# Fitting an antibody to the sheet of a staphylococcal N-acetyltransferase

This site on a Staphylococcus N-acetyltransferase poses a mixed chemical problem. Its strands expose greasy side chains beside an aspartate, flanked by polar loops and a helix. A binder must cover the greasy surface while supplying partners for any polar groups it buries.

Target sequence: MAEIKHGHNKFYVGDSEENPDAEMTYVPTGKDKIIIDHTGVDESLRGQGIAKQLVEAGVNYARENDIKILATCPFAKQVLEETPEYHDVLLKG

Starting antibody Fv: VH: QVQLQQSGAELVRPGTSVKVSCKASGYTFTSHLMQWIKQRPGQGLEWIGVIVPKYGVMDYNANFKGKATLTADKSSSIVYMQLSSLTSDDSAVYFCARDSNYEDPYLDYWGQGTTLTVSS VL: DVVMTQTPLSLPVSLGDQASISCSSSQSLPKNNIHLSHHWYLQKPGQSPKLLIYKVSNRFSGVPDRFSGSGSGTYFTLKISRVEAEDLGVYFCSQTLMSVITFGGGTKLEIK

Predicted structure:
């Protein structure tokens, strides 16, 4: 399992926040809302479920801080919408 | 280089609405958020709200919910703020200011300000 | 809701003096990697505010090195090592959390 780290407006995998092996970025908008706008995983790490783990880290962060998630990233949007357990933090629309 | 050019001063009557514009140039419009700030005569700065032009998403200070409405026109690189149901308390200078998408936000460039006077 | 308290409200100086402005925040600690960021702005008479110091201690482009910022937690300080006439105006601290901005009440730097 990859170690997921929390950086500035992102969750990431790797030794460098600036050049990570995988990342999920977000834009904070107001006191209780973030927009997940990008998810990327190096080709060498594909097929290990890392992108889903990044989304899960974002969901846990949102729960702990009373934050709602709006997703514009297609991957994150799909995972959030098709996973009923995440709907407590999903902001539709 | 980076420039935020605001629309001119407004003199309006109570109970009306006004729309203030902020035209951005010298950078990629959708790469930054836009903030709006109120300054009453001789007083400090009050945050109104923020718009994310890339996604059309906004948030407002509770004191301005129902008062201010932020919109963005990506094709012209303009952010608008509409103030409704104007009263004398809305008389102030209004600034737009640019901030970052990906870092701790700070307002690196400000418009010149738009003076609004609400009088009967 | 966050309150930013600046002191003093007015700071009369002679040119060449050292000046120090303090800012405190009612929000005491970052929570769960939600980062608080702290900045300073200068509004000269008749002008828009301009960014002076960002992220506590970084001088914005064109800001002279006589300006310095410091602090952590809930307490932040702006210092001017040798006040010049162009430094006169109102200084505002600010705190940003999740793109929500709170400003201090301002400190007017003026000649004695």

All structures and outcomes here are model predictions, so experiments might show different effects. Numbering runs sequentially along each chain. Antibody residues are labelled heavy-chain or light-chain; all others are the target's. Each mutant is built on the running best, initially the starting design, and compared with it.

## CDR-H2, CDR-H3 and CDR-L3

How does heavy-chain M58K + D104P change affinity for the target?

Result: It probably lowers it sharply. Heavy-chain Met58 hydrogen-bonds through its backbone to Lys33, while heavy-chain Asp104 only grazes His8. The mutant cannot be placed reliably. Lysine could keep the backbone bond, so the contacts offer little explanation, though proline may constrain CDR-H3.

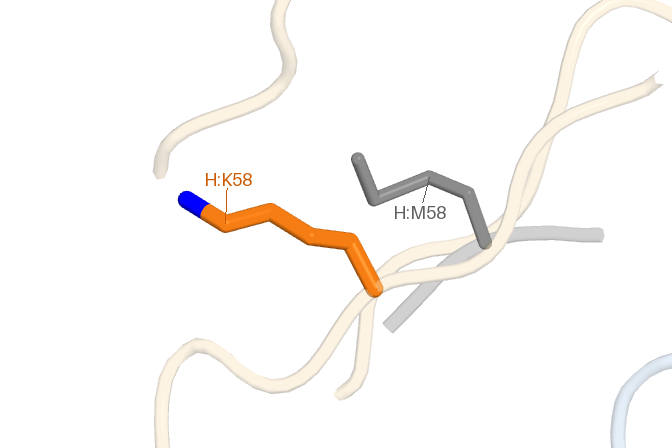
Heavy-chain M58K, with no target residue near enough to draw; close-ups show old side chains gray, new ones orange and target residues blue. Throughout, dashed lines are the polar contacts of just the one model drawn; some don't hold up in repeat predictions, and the text doesn't count them.

What's the verdict on heavy-chain D99N + light-chain M98L?

Result: Unfavourable, with weaker predicted binding. Heavy-chain Asp99 has no steady target contact, but light-chain Met98 lies against Pro28, Lys31 and Ile67 and shares a backbone hydrogen bond with Gly30. The new pose is uncertain; branched leucine may fit less well than flexible methionine.

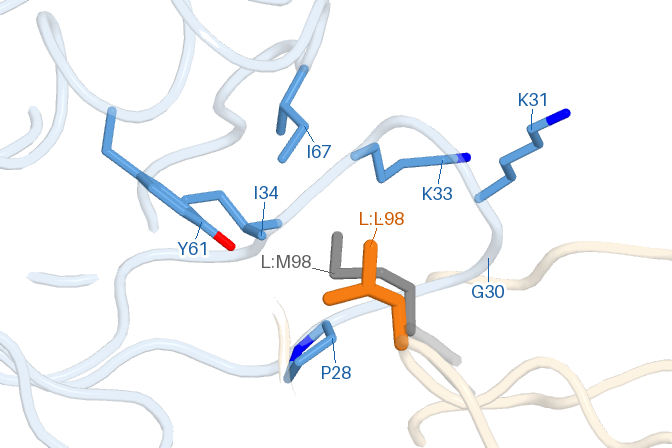
Light-chain M98L among target Pro28, Gly30, Lys31 and Ile67.

Does heavy-chain Y102W + light-chain M98F leave the target bound more firmly than the running best does?

Result: No, far less firmly, by prediction. Heavy-chain Tyr102 hydrogen-bonds to Asp37 with a hydroxyl that tryptophan lacks. Phenylalanine puts a rigid ring where light-chain Met98 meets Pro28 and Ile67. No dependable pose emerges, and either change could be responsible.

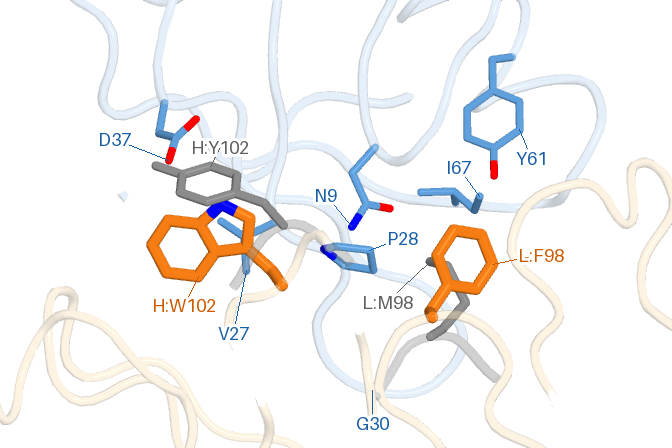
Light-chain M98F and heavy-chain Y102W with target Val27, Pro28, Asp37 and Ile67.

## Polar contacts and their neighbours

Is the heavy-chain D59V + light-chain N32G mutant likely to gain or lose affinity?

Result: Likely to lose a great deal. Heavy-chain Asp59 rests on Thr29 and Gly30 and hydrogen-bonds to the Lys31 backbone; light-chain Asn32 hydrogen-bonds to Asn65 on the helix. Neither new side chain can form such bonds, which may explain why the binding geometry is unresolved.

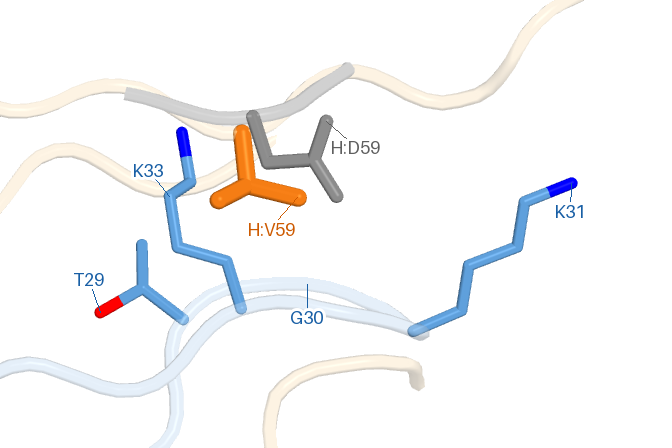
Heavy-chain D59V, laid onto the earlier pose, beside target Thr29, Gly30 and Lys31.

Were the binder to carry heavy-chain Y102I + E103L, how would it fare?

Result: Likely worse than the running best. Two aliphatic side chains replace heavy-chain Tyr102, a partner of Asp37, and heavy-chain Glu103, which brushes Asn9. The mutant's placement is doubtful. Perhaps the pair leaves this polar patch short of partners.

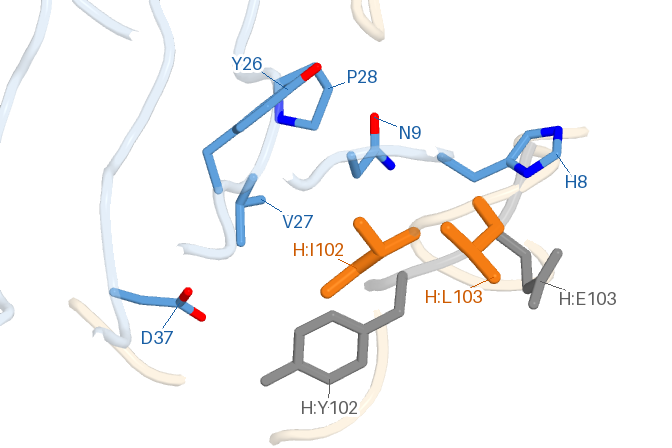
Heavy-chain Y102I + E103L near target Asn9, Val27 and Asp37.

Does heavy-chain L33P + M58T make the association less stable?

Result: Yes, it is predicted to become much less stable. Heavy-chain Leu33 covers Val27, and heavy-chain Met58 bonds to Lys33 through its backbone. Proline and β-branched threonine could each disturb the local backbone, but without a trustworthy pose this remains conjecture.

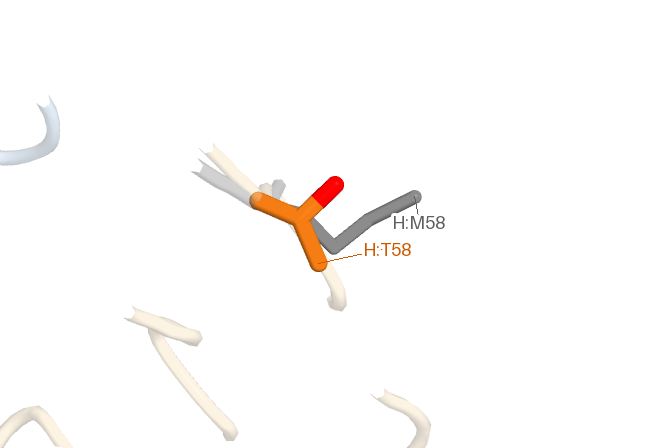
Heavy-chain M58T, with no target residue close enough to show.

How does light-chain N32Y + V100R change affinity?

Result: It probably lowers it greatly. Tyrosine replaces the compact amide that bonds to Asn65. Light-chain Val100 sits against Gly30 and Lys31, where arginine would bring bulk and like charge. No clear pose is found to distinguish these possibilities.

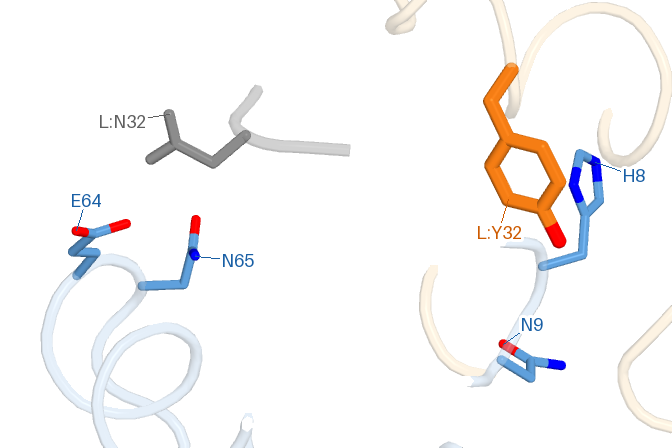
Light-chain N32Y, overlaid on the earlier pose, near target Glu64 and Asn65.

What's the verdict on heavy-chain Y102L + light-chain N32S?

Result: Unfavourable, as modelled binding weakens. Leucine cannot reproduce the bond from heavy-chain Tyr102 to Asp37, and serine may be too short to reach Asn65 as light-chain Asn32 does. The complex is poorly defined, and the two effects cannot be separated.

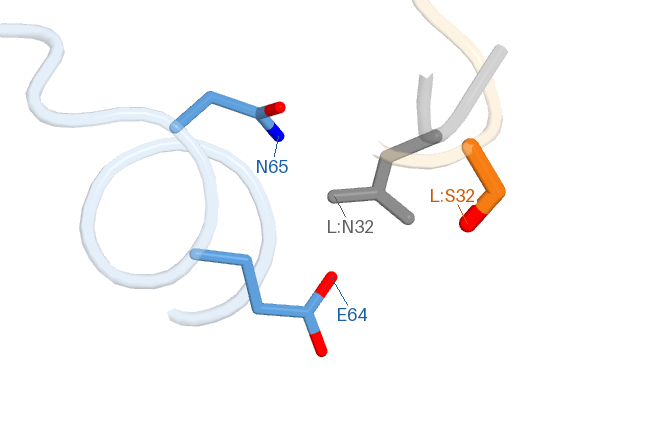
Light-chain N32S beside target Glu64 and Asn65.

Would light-chain N32E + V100I hold the target more firmly than the running best?

Result: No, the predicted hold is far weaker. Glutamate replaces the amide partner of Asn65 with a negative charge near Glu64, while isoleucine adds a carbon beside Gly30 and Lys31. Repulsion or crowding is plausible, though the mutant settles into no reliable arrangement.

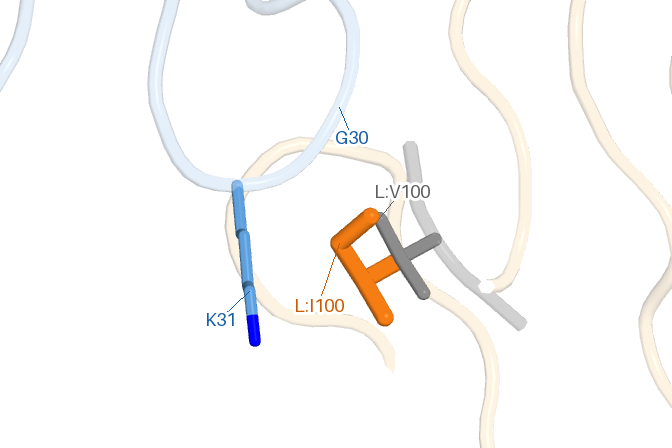
Light-chain V100I against target Gly30 and Lys31.

## Packing on the strands and helix

Should heavy-chain V50S + D59T gain or lose affinity?

Result: It is expected to lose heavily. Heavy-chain Val50 scarcely reaches Thr29, whereas heavy-chain Asp59 bonds to the Lys31 backbone. The new pose is unclear. Threonine, like valine earlier, may be a poor stand-in for a carboxylate accepting a backbone hydrogen bond.

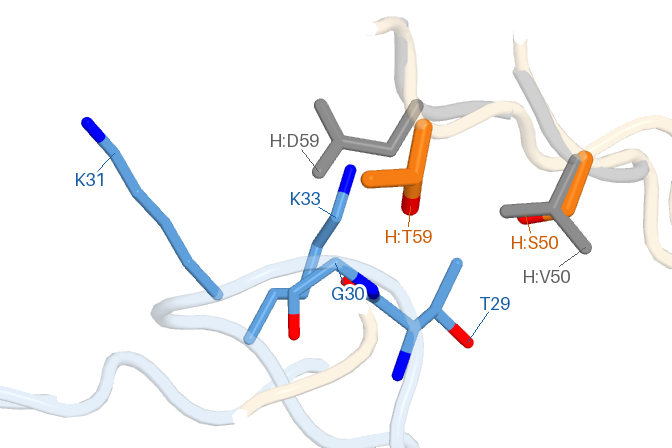
Heavy-chain D59T + V50S, laid onto the earlier pose, by target Thr29, Gly30 and Lys31.

How would a binder carrying heavy-chain V52G + Y55N fare?

Result: Likely far worse than the running best. Heavy-chain Val52 leans on Thr29, and heavy-chain Tyr55 spans Ile35, Asp37 and Thr72, hydrogen-bonding to Asp37. Both replacements are smaller and probably cover less of the sheet; no convincing complex results.

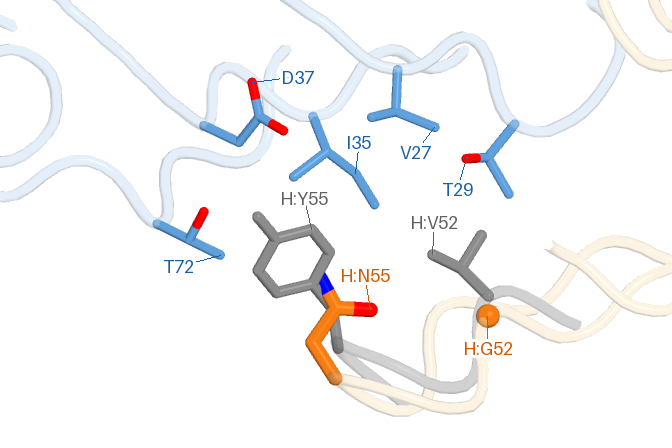
Heavy-chain Y55N + V52G, superposed on the earlier pose, over target Thr29, Ile35, Asp37 and Thr72.

Does heavy-chain D104N + light-chain M98L destabilize the association?

Result: Yes, computed stability falls steeply. Heavy-chain Asp104 hardly meets His8, while leucine again replaces the methionine lying on Pro28 and Ile67. The pose is indeterminate. Light-chain M98L has now lost in two pairings, which casts suspicion on it without isolating it.

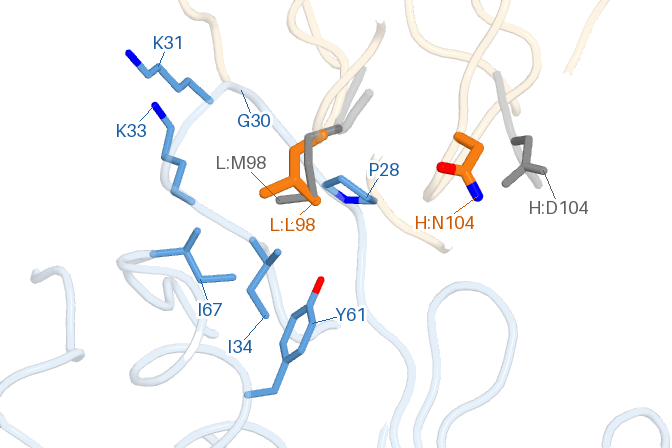
Light-chain M98L + heavy-chain D104N, with target Pro28, Lys31 and Ile67.

How does heavy-chain V50I + light-chain I34V change affinity?

Result: It probably lowers it. Heavy-chain Val50, at the fringe of Thr29, gains a carbon. Light-chain Ile34, seated on Tyr61 and Asn65, loses one. That might loosen the helix contact, although the mutant's position is uncertain.

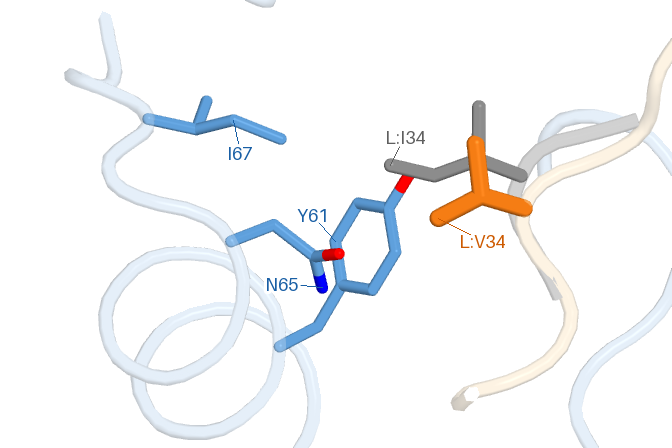
Light-chain I34V facing target Tyr61, Asn65 and Ile67.

## CDR-H3 and the light-chain loops

What's the verdict on heavy-chain Y102D + D104Y?

Result: Strongly unfavourable, with much weaker predicted binding. Aspartate replaces a hydrogen-bond donor to Asp37 and could repel that residue. Tyrosine adds bulk where heavy-chain Asp104 skims His8. The model gives no secure pose for checking either idea.

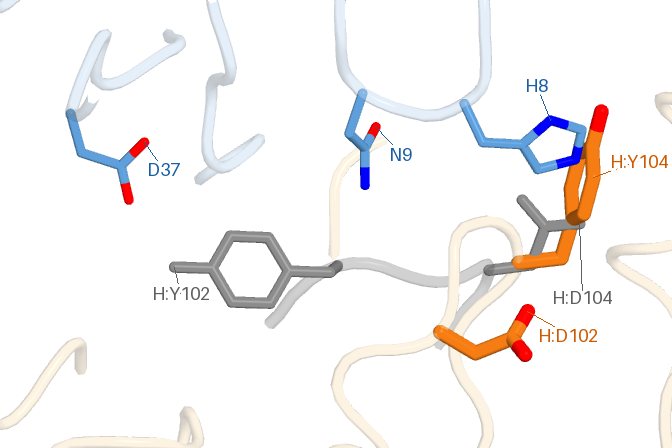
Heavy-chain Y102D + D104Y, laid onto the earlier pose, near target His8, Asn9 and Asp37.

Does heavy-chain E103Y + light-chain H38Y leave the target bound more firmly?

Result: Yes, more firmly in the prediction, and this mutant becomes the running best. Where glutamate only brushed Asn9, heavy-chain Tyr103 presses against it and hydrogen-bonds through its backbone to His8 and Asn9. A neutral ring may suit a surface near Asp37 better than an acid does.

Light-chain position 38 has no steady target contact before or after, though an indirect contribution is possible. Elsewhere, light-chain Ser99 gains a hydrogen bond to the Gly30 backbone, and heavy-chain Tyr55 loses its bond to Asp37.

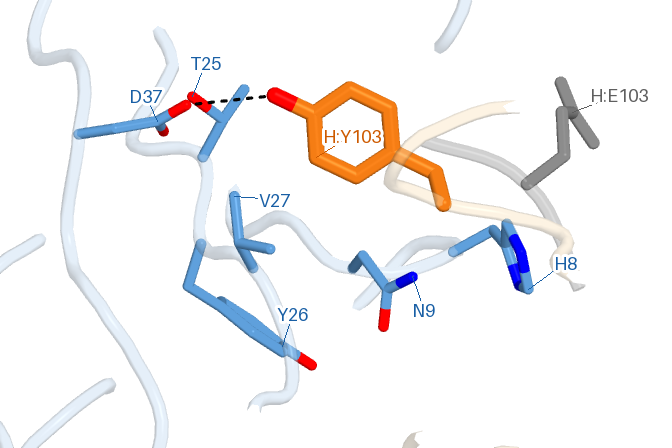
Heavy-chain E103Y among target His8, Asn9, Thr25, Val27 and Asp37.

Is heavy-chain Y55S + light-chain N32F likely to gain or lose affinity?

Result: Likely to lose substantially. In the running best, heavy-chain Tyr55 still covers Ile35, Asp37 and Thr72, and light-chain Asn32 now touches Tyr61. Serine offers little of that coverage, and phenylalanine may crowd the helix. The mutant has no well-defined pose.

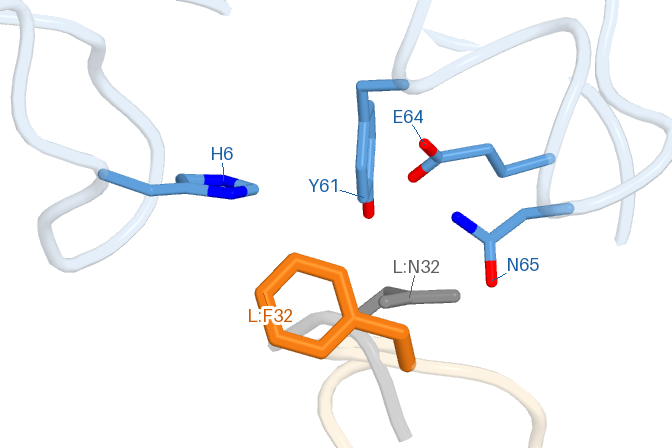
Light-chain N32F near target Tyr61, Glu64 and Asn65.

Were the binder to carry light-chain I34T + S99L, how would it fare?

Result: Likely much worse than the running best. Threonine offers Tyr61 and Asn65 less greasy surface than isoleucine. Leucine lacks the hydroxyl with which light-chain Ser99 can bond to the Pro28 and Gly30 backbone. Either could matter, and the placement is unreliable.

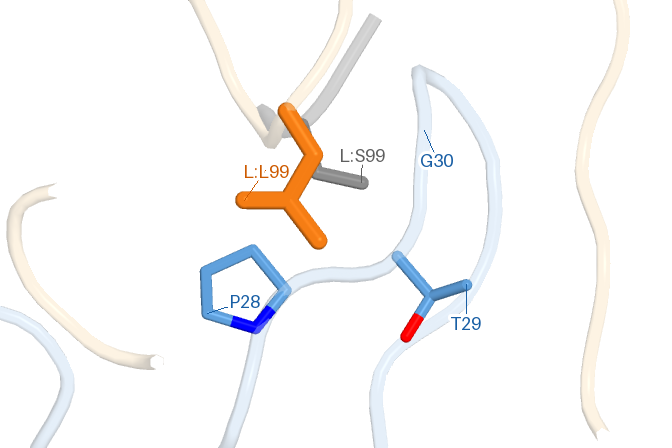
Light-chain S99L beside target Pro28, Thr29 and Gly30.

Does heavy-chain Y102L + light-chain I101A make the association less stable?

Result: No, it is predicted to become far more stable, and both changes are kept. Heavy-chain Tyr102 by now rests on Val27 instead of bonding to Asp37, and leucine keeps that nonpolar contact. Heavy-chain Tyr103 trades its packing on Asn9 for Thr25 and Asp37, and heavy-chain Tyr55 regains its Asp37 bond. Light-chain position 101 makes no steady target contact either way.

The smaller leucine may give the neighbouring ring room, but neither change is tested alone. Heavy-chain Y102L lost earlier with another partner and without heavy-chain Tyr103, so its value may depend on context.

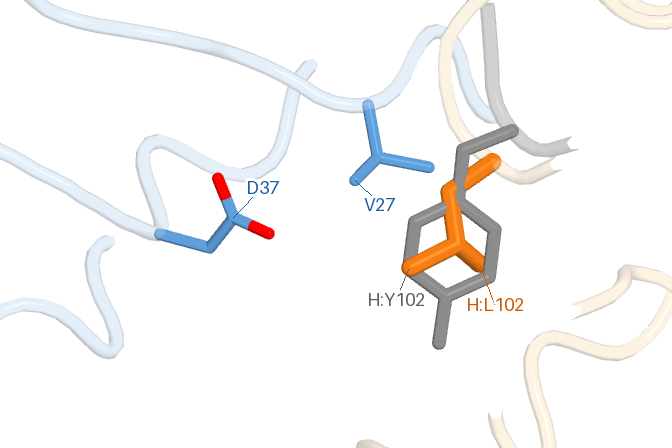
Heavy-chain Y102L with target Val27 and Asp37.

## The whole interface

The best design carries heavy-chain Y102L + E103Y and light-chain H38Y + I101A. Its modelled interface is confident, and it is predicted to bind far better than the start.

Final sequence: VH: QVQLQQSGAELVRPGTSVKVSCKASGYTFTSHLMQWIKQRPGQGLEWIGVIVPKYGVMDYNANFKGKATLTADKSSSIVYMQLSSLTSDDSAVYFCARDSNLYDPYLDYWGQGTTLTVSS VL: DVVMTQTPLSLPVSLGDQASISCSSSQSLPKNNIHLSYHWYLQKPGQSPKLLIYKVSNRFSGVPDRFSGSGSGTYFTLKISRVEAEDLGVYFCSQTLMSVATFGGGTKLEIK

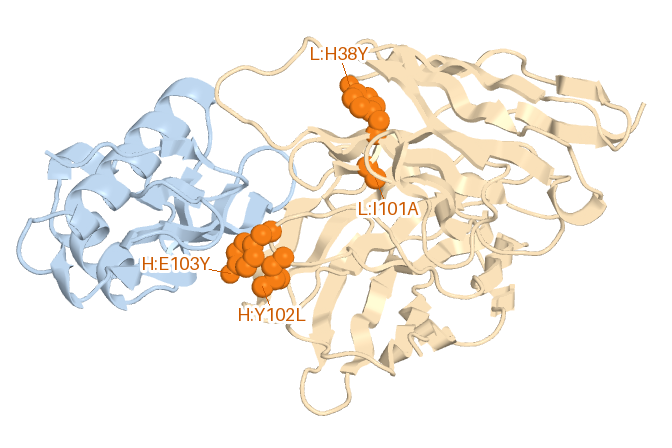
The final complex, target pale blue and binder pale orange, with side chains that differ from the start as orange spheres.

On the sheet, the predictions favor tyrosines at heavy-chain 55 and 103, each covering strand surface while hydrogen-bonding to Asp37. Aliphatic side chains fill in around them: heavy-chain Leu102 on Val27, and heavy-chain Val52 and Val57 on Ile35.

Along the target's Pro28 to Lys31 stretch, they favor backbone partners in light-chain Ser99 and heavy-chain Asp59, although the latter sits near the like-charged Asp32. Flexible light-chain Met98 and compact light-chain Val100 supply the packing. At the helix, light-chain Asn32 offers an amide to Asn65 and light-chain Ile34 covers Tyr61, while light-chain Asn33 and His35 bond to His6 and His8.

The predictions argue against shrinking heavy-chain Tyr55 or light-chain Ile34, replacing light-chain Asn32 or Met98, removing the loop's hydrogen-bond partners, or placing an acid beside Asp37. Because every mutant pairs two changes, each of these cautions is an inference.